Scientist: The target is a flavodoxin-like domain-containing protein from Chloroflexota: MMNVLVLYQSRNGHTRAAAQAIAQAVQSQRHFASVRSVAEVRSTDVAQADALFIGTWTQGFILFGVKPAGASLWVPALPSLMNKPVGAYCTYRYNPRGSLNKLSDLLMGQGGRIVAQQAFHRDRLDVGMKPFVQSVLDAASGDRL

The starting binder is an antibody Fv: VH: QVQLQESGPGLVKPSETLSLTCTVSGFSISRGFWHWVRQAPGKGLEWLGVINGQGQTFYNTPFTSRLTISVDTSKNQFSLKLSSVTAADTAVYYCARLYKGALDHWGQGTLVTVSS VL: EIVLTQSPDFQSVTPKEKVTITCRASQSVNKFLHWYQQKPDQSPKLLIKHASTLESGIPSRFSGSGSGTDFTLTINSLEAEDAATYYCQQSYRGSYTFGQGTKLEIK

Backbone model:
């Protein structure tokens, strides 16, 4: 049994929908899941979590970092991730590949241990969901004493 | 140091609701995972359900329609209600803490008899 | 759902003998299997966690082994106080089930 924290940064609701789908997949495996926006997360939420999912959105090639609300801004403002297992995810329309590597690097800088990555097409949130969630839950189960 | 203690009525009439409380001392109930397990006389252990400090629950499948587990963090307690009881619900009821993957602390247990 | 089947259901044993109890899972539980001892009229007591890790305060004559589907609890030189019922329990992926129990009695 685990407490899983699913964090999202979303502009148009697509990443929030992905976060909710992740939480449902976690709950279907009989773990507790809490969904929070990155603006609402508290250090106690992170401390209670056994595993985290942390995700953001992309706009085609918006990985140029043109928005001040990008991951380079909000990731350092998160509480310490306390070396906990993290699944990094994003929602995309075109090509996400560079955004996950950048997000993962930032999350590692905030104390996260990245154990899986998954990009979700915003219209196909189911594709890759089960293996992604399973990889993170398996890693978190292996860390339990 | 960590101690769990069950309390509640030892006799419940058929069709009524069985209600028990577990009081936790030496550890904050807002952390950890809090379980109910029962044992019918002469039988094995049967897991009923779990609650976390935020009030989220999972129930064993046969009990999903009858079982409610709740937490009161101000009293450091969690509780069990089992509705529509029959003689088959006669058992010793245990509360237990899951910590680091195992049920490491158990209450002493309380016998609940379902009888007219 | 994961079913745990213990063997034997019952065993009468002589003090100082080696006792082996098995637990078989219907599907892999990795190392997320735990052993409990229950003496008459007492609550269960955690003996071994994660297949092989001895809980603090448990005598070293108790040991556990296995992973996946096949697990073993061993008592290496049984003592009279070990007369009890023993349960395996799995905690894989947020699921919790107990084996049916193995009762040990002293001859």
């Amino acid at each position: 049994m685990m407490n899983v924290l699913v964090l999202y940064q979303s502009r148009n609701g697509h990443t929030r929908a992905a976060a909710q789908a992740i939480a449902q997949a976690v709950q279907s495996q009989r773990h507790f899941a809490s969904v929070r926006s990155v603006a609402e997360v508290r250090s106690t939420d992170v401390a209670q979590a056994d595993a985290l999912f942390i995700g953001t959105w992309t706009q085609g090639f918006i990985l140029f970092g043109v928005k001040p609300a990008g991951a380079s801004l909000w990731v350092p403002a998160l509480p310490s991730l306390m070396n906990k297992p993290v699944g990094a995810y994003c929602t995309y329309r075109y090509n996400p590949r560079g955004s996950l590597n950048k997000l993962s690097d930032l999350l590692m800088g905030q104390g996260g241990r990245i154990v899986a990555q998954q990009a979700f097409h915003r219209d196909r949130l189911d594709v890759g969901m089960k293996p992604f969630v399973q990889s993170v839950l398996d890693a978190a189960s292996g860390d339990r004493l | 140091q960590v101690q769990l203690q069950e309390s509640g009525p030892g006799l419940v009439k058929p069709s009524e609701t069985l209600s028990l409380t577990c009081t936790v001392s030496g550890f904050s109930i807002s952390r950890g995972f809090w379980h109910w397990v029962r044992q019918a006389p002469g039988k094995g252990l049967e897991w009923l359900g779990v609650i976390n400090g935020q009030g989220q629950t999972f129930y064993n499948t046969p009990f999903t329609s009858r079982l409610t587990i709740s937490v009161d963090t101000s009293k450091n307690q969690f509780s069990l209600k089992l509705s529509s009881v029959t003689a088959a619900d006669t058992a010793v009821y245990y509360c237990a803490r899951l910590y680091k993957g195992a049920l490491d602390h158990w209450g002493q247990g309380t016998l609940v008899t379902v009888s007219s | 759902e994961i079913v745990l089947t213990q063997s034997p259901d019952f065993q009468s044993v002589t003090p100082k003998e080696k006792v082996t109890i098995t637990c078989r899972a219907s599907q892999s539980v990795n190392k997320f299997l735990h052993w409990y001892q229950q003496k008459p009229d007492q609550s269960p007591k955690l003996l071994i966690k994660h297949a092989s890790t001895l809980e603090s305060g448990i005598p070293s004559r108790f040991s556990g082994s296995g992973s996946g589907t096949d697990f073993t609890l061993t008592i290496n030189s049984l003592e009279a106080e070990d007369a009890a019922t023993y349960y395996c329990q799995q905690s894989y992926r947020g699921s919790y089930t107990f084996g049916q129990g193995t009762k040990l009695e002293i001859k």

How does it sit?

Colleague: All structures and outcomes here are computed, with no measurements behind them. Numbering runs sequentially along each chain, not by an antibody scheme. Heavy F33 covers target M1, M2, N3 and F32, while CDR-H2 lies along target R30 to S34. Light Y96 also meets target M1. Near the target's C-terminus, light R93 forms a salt bridge with D138, and the other light loops touch its S141 and L145.

Scientist: In CDR-L2, light H50 rests against target L145. Is any binding penalty predicted from H50L?

Colleague: None, and no bonus either, so the starting design remains the parent, our best so far. Leucine keeps that contact, suggesting it doesn't require histidine.

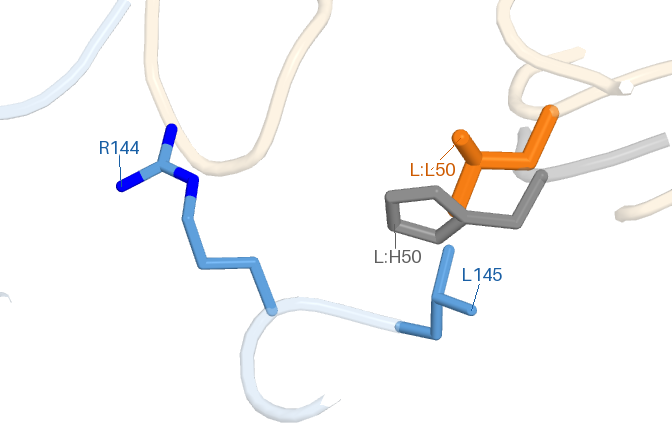
Light H50L near target R144 and L145, with the old side chain gray, the new one orange and target residues blue. Dashes in these pictures mark polar contacts in a single prediction; the text goes by what most predictions agree on, which may be fewer bonds.

Scientist: Heavy N52, in CDR-H2, hydrogen-bonds to target N3 and touches target F32. Is N52W predicted to bind more tightly than the parent?

Colleague: No, predicted binding is weaker, and asparagine stays. The mutant can't be placed reliably, but tryptophan may be too bulky to preserve that hydrogen bond.

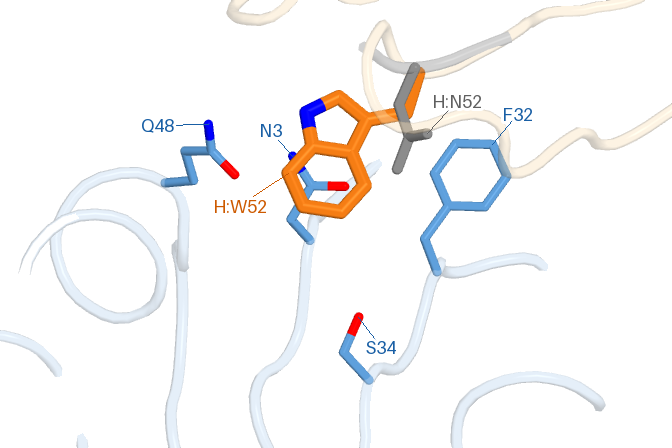
Heavy N52W, laid onto the parent's pose, near target N3, F32, S34 and Q48.

Scientist: Heavy Q56 in CDR-H2 touches target F32 and hydrogen-bonds to the target's A33 backbone. Light F32 in CDR-L1 meets target S141. Gain, loss or no change from heavy Q56E/light F32L?

Colleague: A predicted loss, so neither is kept. No trustworthy pose emerges. Glutamate lacks glutamine's hydrogen-bond donor and leucine offers less surface than phenylalanine, so either could be responsible.

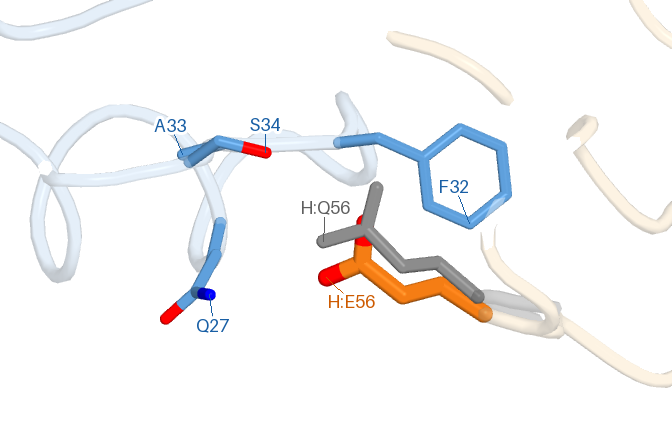
Heavy Q56E near target Q27, F32, A33 and S34.

Scientist: Heavy Y59 in CDR-H2 grazes target R30, and heavy G101 in CDR-H3 hardly reaches target R144. How does Y59Q/G101D fare against the parent?

Colleague: It fares better in the prediction and becomes the parent. Heavy D101 forms a salt bridge with target R144, while heavy Q59 still only grazes R30. Elsewhere, the light G94 backbone gains a hydrogen bond to target R30, and heavy Q54 loses one to target S34. The charge pairing is a plausible cause, though the two substitutions aren't separated.

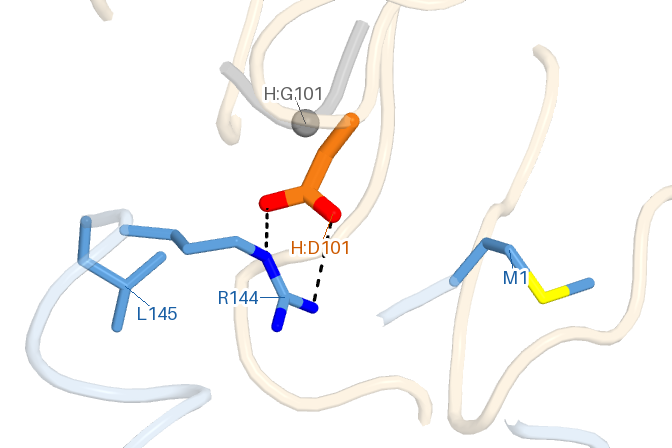
Heavy G101D near target M1, R144 and L145.

Scientist: Light S95 in CDR-L3 just brushes target R30. Is S95Q modelled as a tighter or a looser binder?

Colleague: Neither; expected affinity is about level, and serine stays. Glutamine also just brushes R30, so its extra length seems to find no partner.

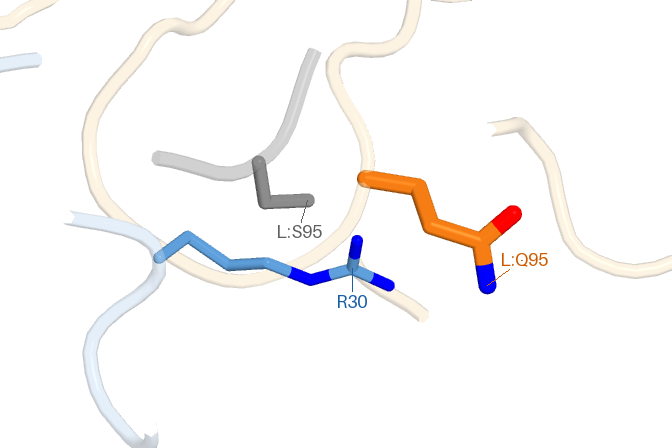
Light S95Q near target R30, with the parent laid onto the mutant's pose.

Scientist: Next door, light Y96 lies against target M1 and hydrogen-bonds to its backbone. Any predicted penalty from Y96L?

Colleague: None; it's a computed bonus, and we carry it forward. Leucine loses the hydrogen bond and scarcely touches M1. Heavy V50 now contacts that methionine, while heavy F58 no longer does. Repacking may help, but the contacts don't clearly explain the gain.

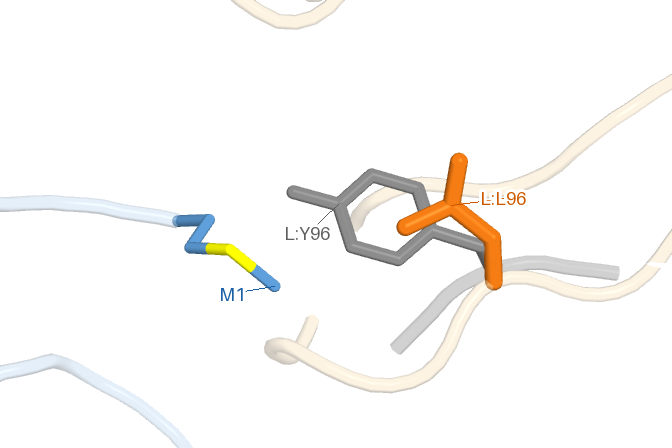
Light Y96L beside target M1.

Scientist: Heavy Q56 still holds target F32 and A33, and light F32 now touches target S141 and L145. Is heavy Q56F/light F32E expected to bind more tightly?

Colleague: No, predicted binding is far weaker, with no dependable pose, and the parent stands. Phenylalanine can't make glutamine's side-chain hydrogen bond, and glutamate would put a charge beside nonpolar target L145. Either or both may hurt.

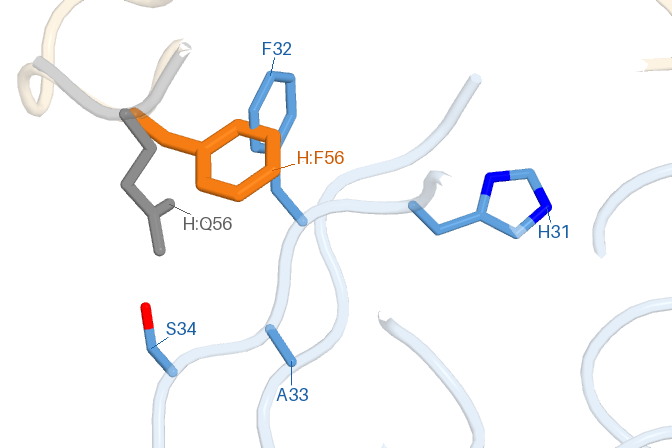
Heavy Q56F, laid onto the parent's pose, near target H31, F32, A33 and S34.

Scientist: Heavy N52 bonds to target N3, and heavy D101 pairs with target R144. Gain, loss or no change from N52Y/D101W?

Colleague: A large predicted loss, so both are dropped. The antibody sits differently. Heavy Y52 touches target F32 without bonding to N3. Heavy W101 lies against target M1, M2, N3 and F32 and hydrogen-bonds to target D50. Those contacts apparently can't replace the two lost polar links.

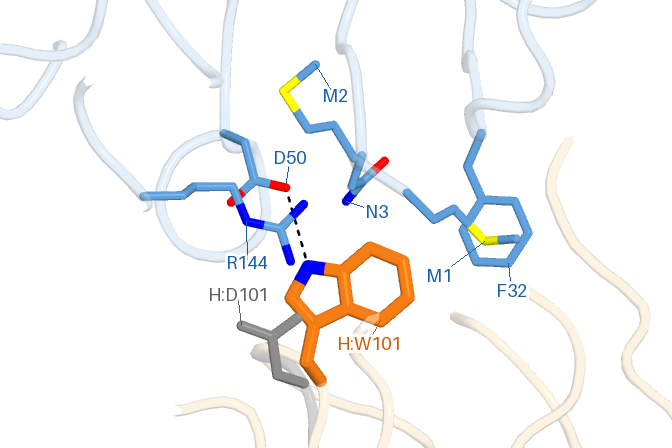
Heavy D101W near target M1, M2, N3, F32, D50 and R144, with the parent laid onto the mutant's pose.

Scientist: Heavy F33 in CDR-H1 covers target M1, M2, N3 and F32, while heavy L98 in CDR-H3 only skims M1. How does F33I/L98E fare?

Colleague: Far better, by prediction, making it the new parent. Heavy I33 keeps target M1 and F32. Heavy E98 lies against M1 and hydrogen-bonds to its backbone. Heavy F58 and framework residue W47 also close on M1, with W47 reaching target R30 too. An acid may suit the target's N-terminus, and a smaller neighbor may allow closer seating, but neither gets separate credit.

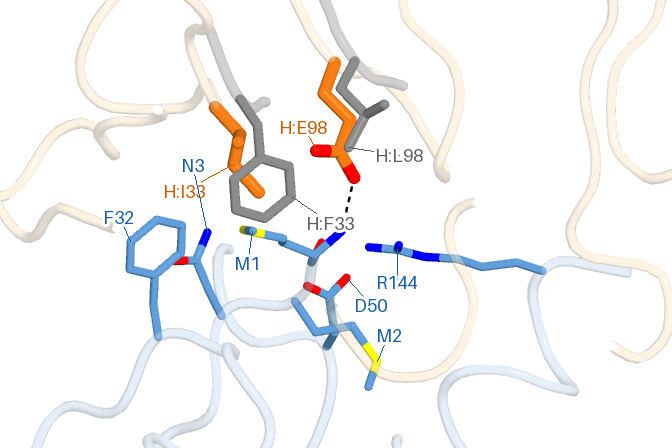
Heavy F33I/L98E near target M1, M2, N3, F32, D50 and R144.

Scientist: Light H50 now contacts both target R144 and L145. Is H50Y tighter or looser?

Colleague: Neither; predicted affinity roughly matches the parent's, so histidine remains. Tyrosine touches the same pair, and one ring seems to serve as well as the other.

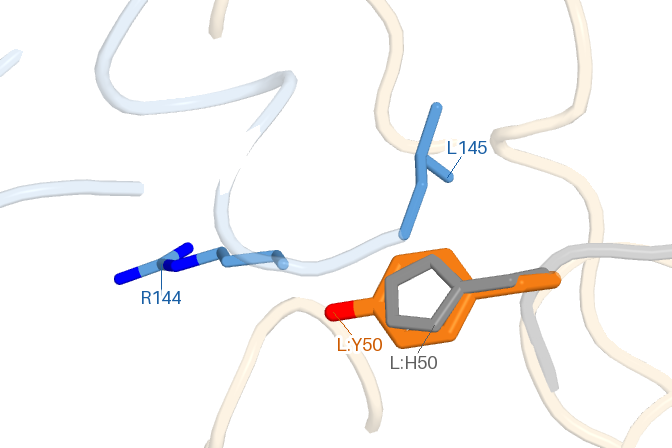
Light H50Y beside target R144 and L145.

Scientist: Light G94 in CDR-L3 makes only glancing contact with target M1, Q29, R30 and H31. Any binding penalty from G94I?

Colleague: Yes, a large predicted penalty, and glycine stays. Isoleucine presses against target M1 and R30, but heavy W47 loses both, and heavy F58 loses target Q27. The added side chain probably crowds the heavy chain away.

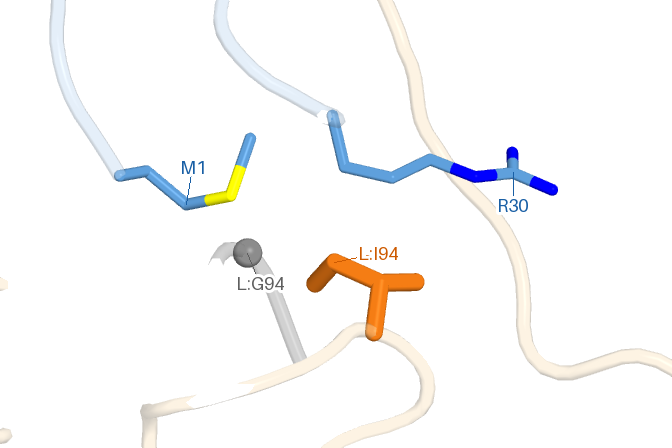
Light G94I near target M1 and R30, with the parent laid onto the mutant's pose.

Scientist: At that same lightly touching glycine, does light G94L bind more tightly than the parent?

Colleague: No, modelled binding is again far weaker, and it isn't kept. Leucine meets target M1 and R30, and the same heavy-chain contacts disappear. That suggests bulk is the problem, wherever the side chain branches.

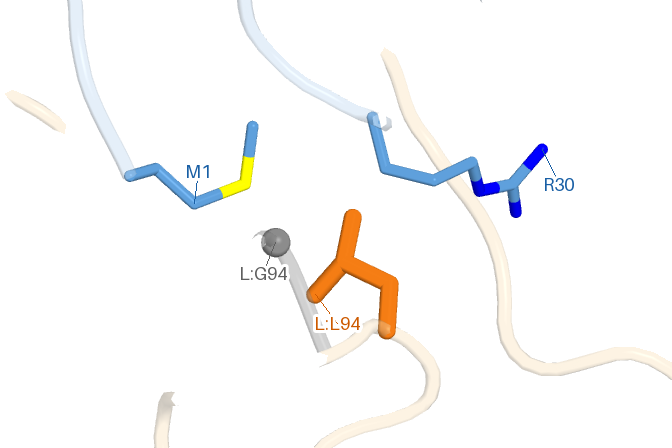
Light G94L near target M1 and R30, with the parent laid onto the mutant's pose.

Scientist: Back to light H50, against target R144 and L145. Gain, loss or no change from H50D?

Colleague: A large computed loss, so the parent holds. Aspartate keeps L145 but loses R144, despite their opposite charges. Heavy E98 gains a salt bridge to target R144, while light R93 loses its bridge to target D138. Since leucine and tyrosine are tolerated, this spot probably prefers a larger, uncharged surface.

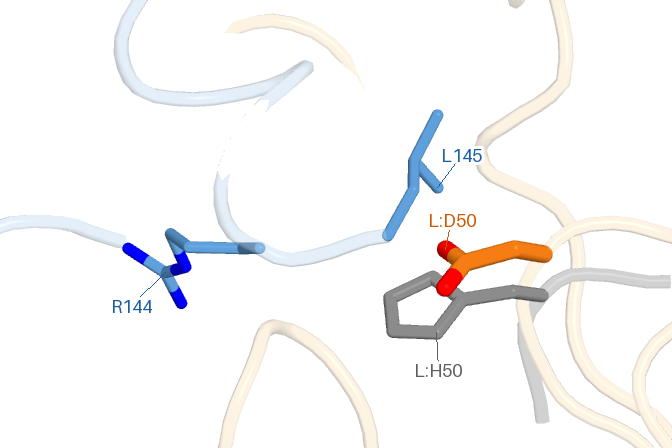
Light H50D beside target R144 and L145.

Scientist: Heavy F58 in CDR-H2 spans target M1, Q27, R30, H31 and F32, and light G94 skims that patch. How does heavy F58I/light G94R fare?

Colleague: It is predicted to fare far worse and is set aside. Heavy I58 loses target Q27 and H31, light R94 only brushes target M1 and R30, and heavy W47 leaves R30. Losing the ring may matter, but the other glycine mutants suggest G94R could be enough.

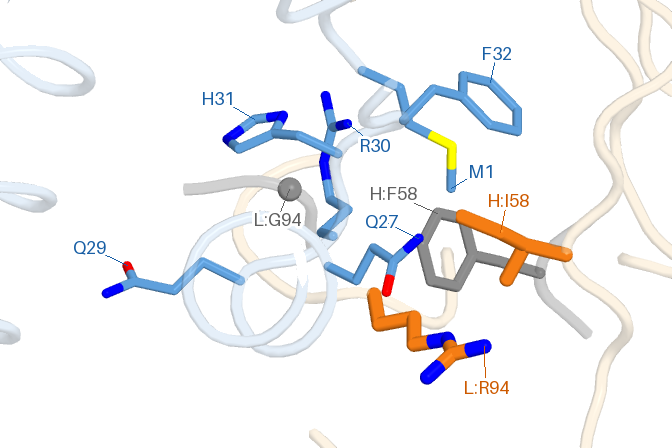
Heavy F58I/light G94R near target M1, Q27, Q29, R30, H31 and F32.

Scientist: Heavy Q59 now hydrogen-bonds through its backbone to target R30, and light F32 rests on target S141 and L145. Is heavy Q59Y/light F32L tighter or looser?

Colleague: Looser, in the prediction, so the parent stays. The restored tyrosine lacks the R30 bond, and leucine loses L145 and hardly reaches S141. Every mutant replacing light F32 does worse, which hints that its ring matters, though each carries a second substitution.

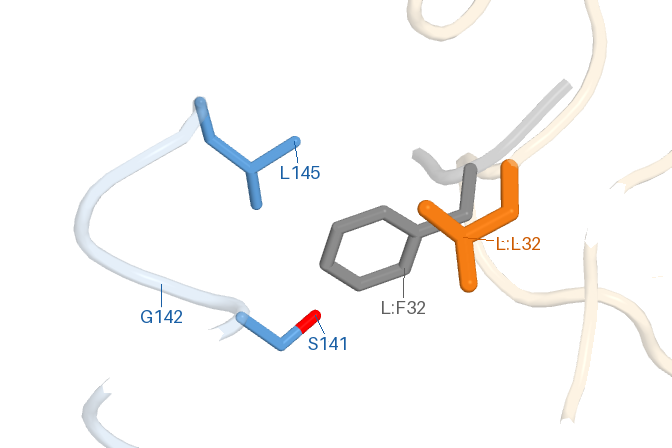
Light F32L near target S141, G142 and L145.

Scientist: Light K31 in CDR-L1 touches target L145. Any binding penalty from K31L?

Colleague: None predicted, and no bonus either, so lysine remains. Leucine makes the same contact, presumably doing what lysine's hydrocarbon stem does.

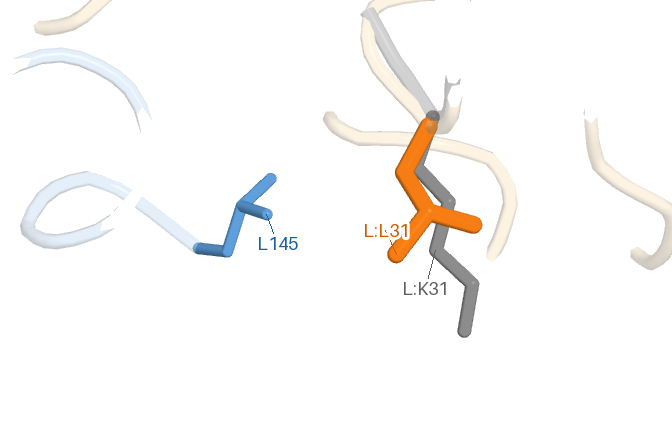
Light K31L beside target L145.

Scientist: Which design comes out best overall?

Colleague: The one carrying heavy F33I/Y59Q/L98E/G101D and light Y96L: VH: QVQLQESGPGLVKPSETLSLTCTVSGFSISRGIWHWVRQAPGKGLEWLGVINGQGQTFQNTPFTSRLTISVDTSKNQFSLKLSSVTAADTAVYYCAREYKDALDHWGQGTLVTVSS VL: EIVLTQSPDFQSVTPKEKVTITCRASQSVNKFLHWYQQKPDQSPKLLIKHASTLESGIPSRFSGSGSGTDFTLTINSLEAEDAATYYCQQSYRGSLTFGQGTKLEIK

It is predicted to be far better than the start, with a confidently modelled interface.

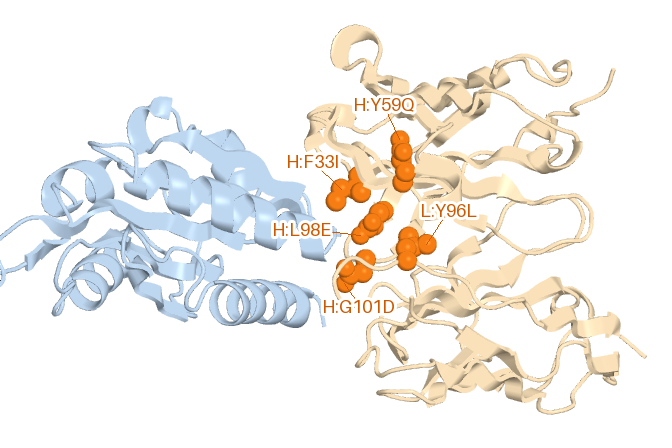
The whole final complex, with the target pale blue, the binder pale orange and side chains that differ from the start as orange spheres.

Scientist: What does this target want from a binder?

Colleague: The predictions favor nonpolar packing around target M1 and F32, a patch covered by heavy I33, W47, V50 and F58, with leucine preferred to tyrosine at light 96. They favor designs with well-placed polar partners: heavy E98 at the target's M1 backbone, heavy D101 at target R144, light R93 at target D138, and the amides of heavy N52 and Q56 at target N3 and A33. Several of these preferences rest on paired substitutions or contacts alone.

Near target L145, they favor keeping the light F32 ring, while light 31 accepts lysine or leucine and light 50 accepts histidine, leucine or tyrosine. They disfavor aspartate at light 50, large aromatics at heavy 52 and bulky replacements for light G94, where new contacts appear to come at the expense of the neighbors' packing.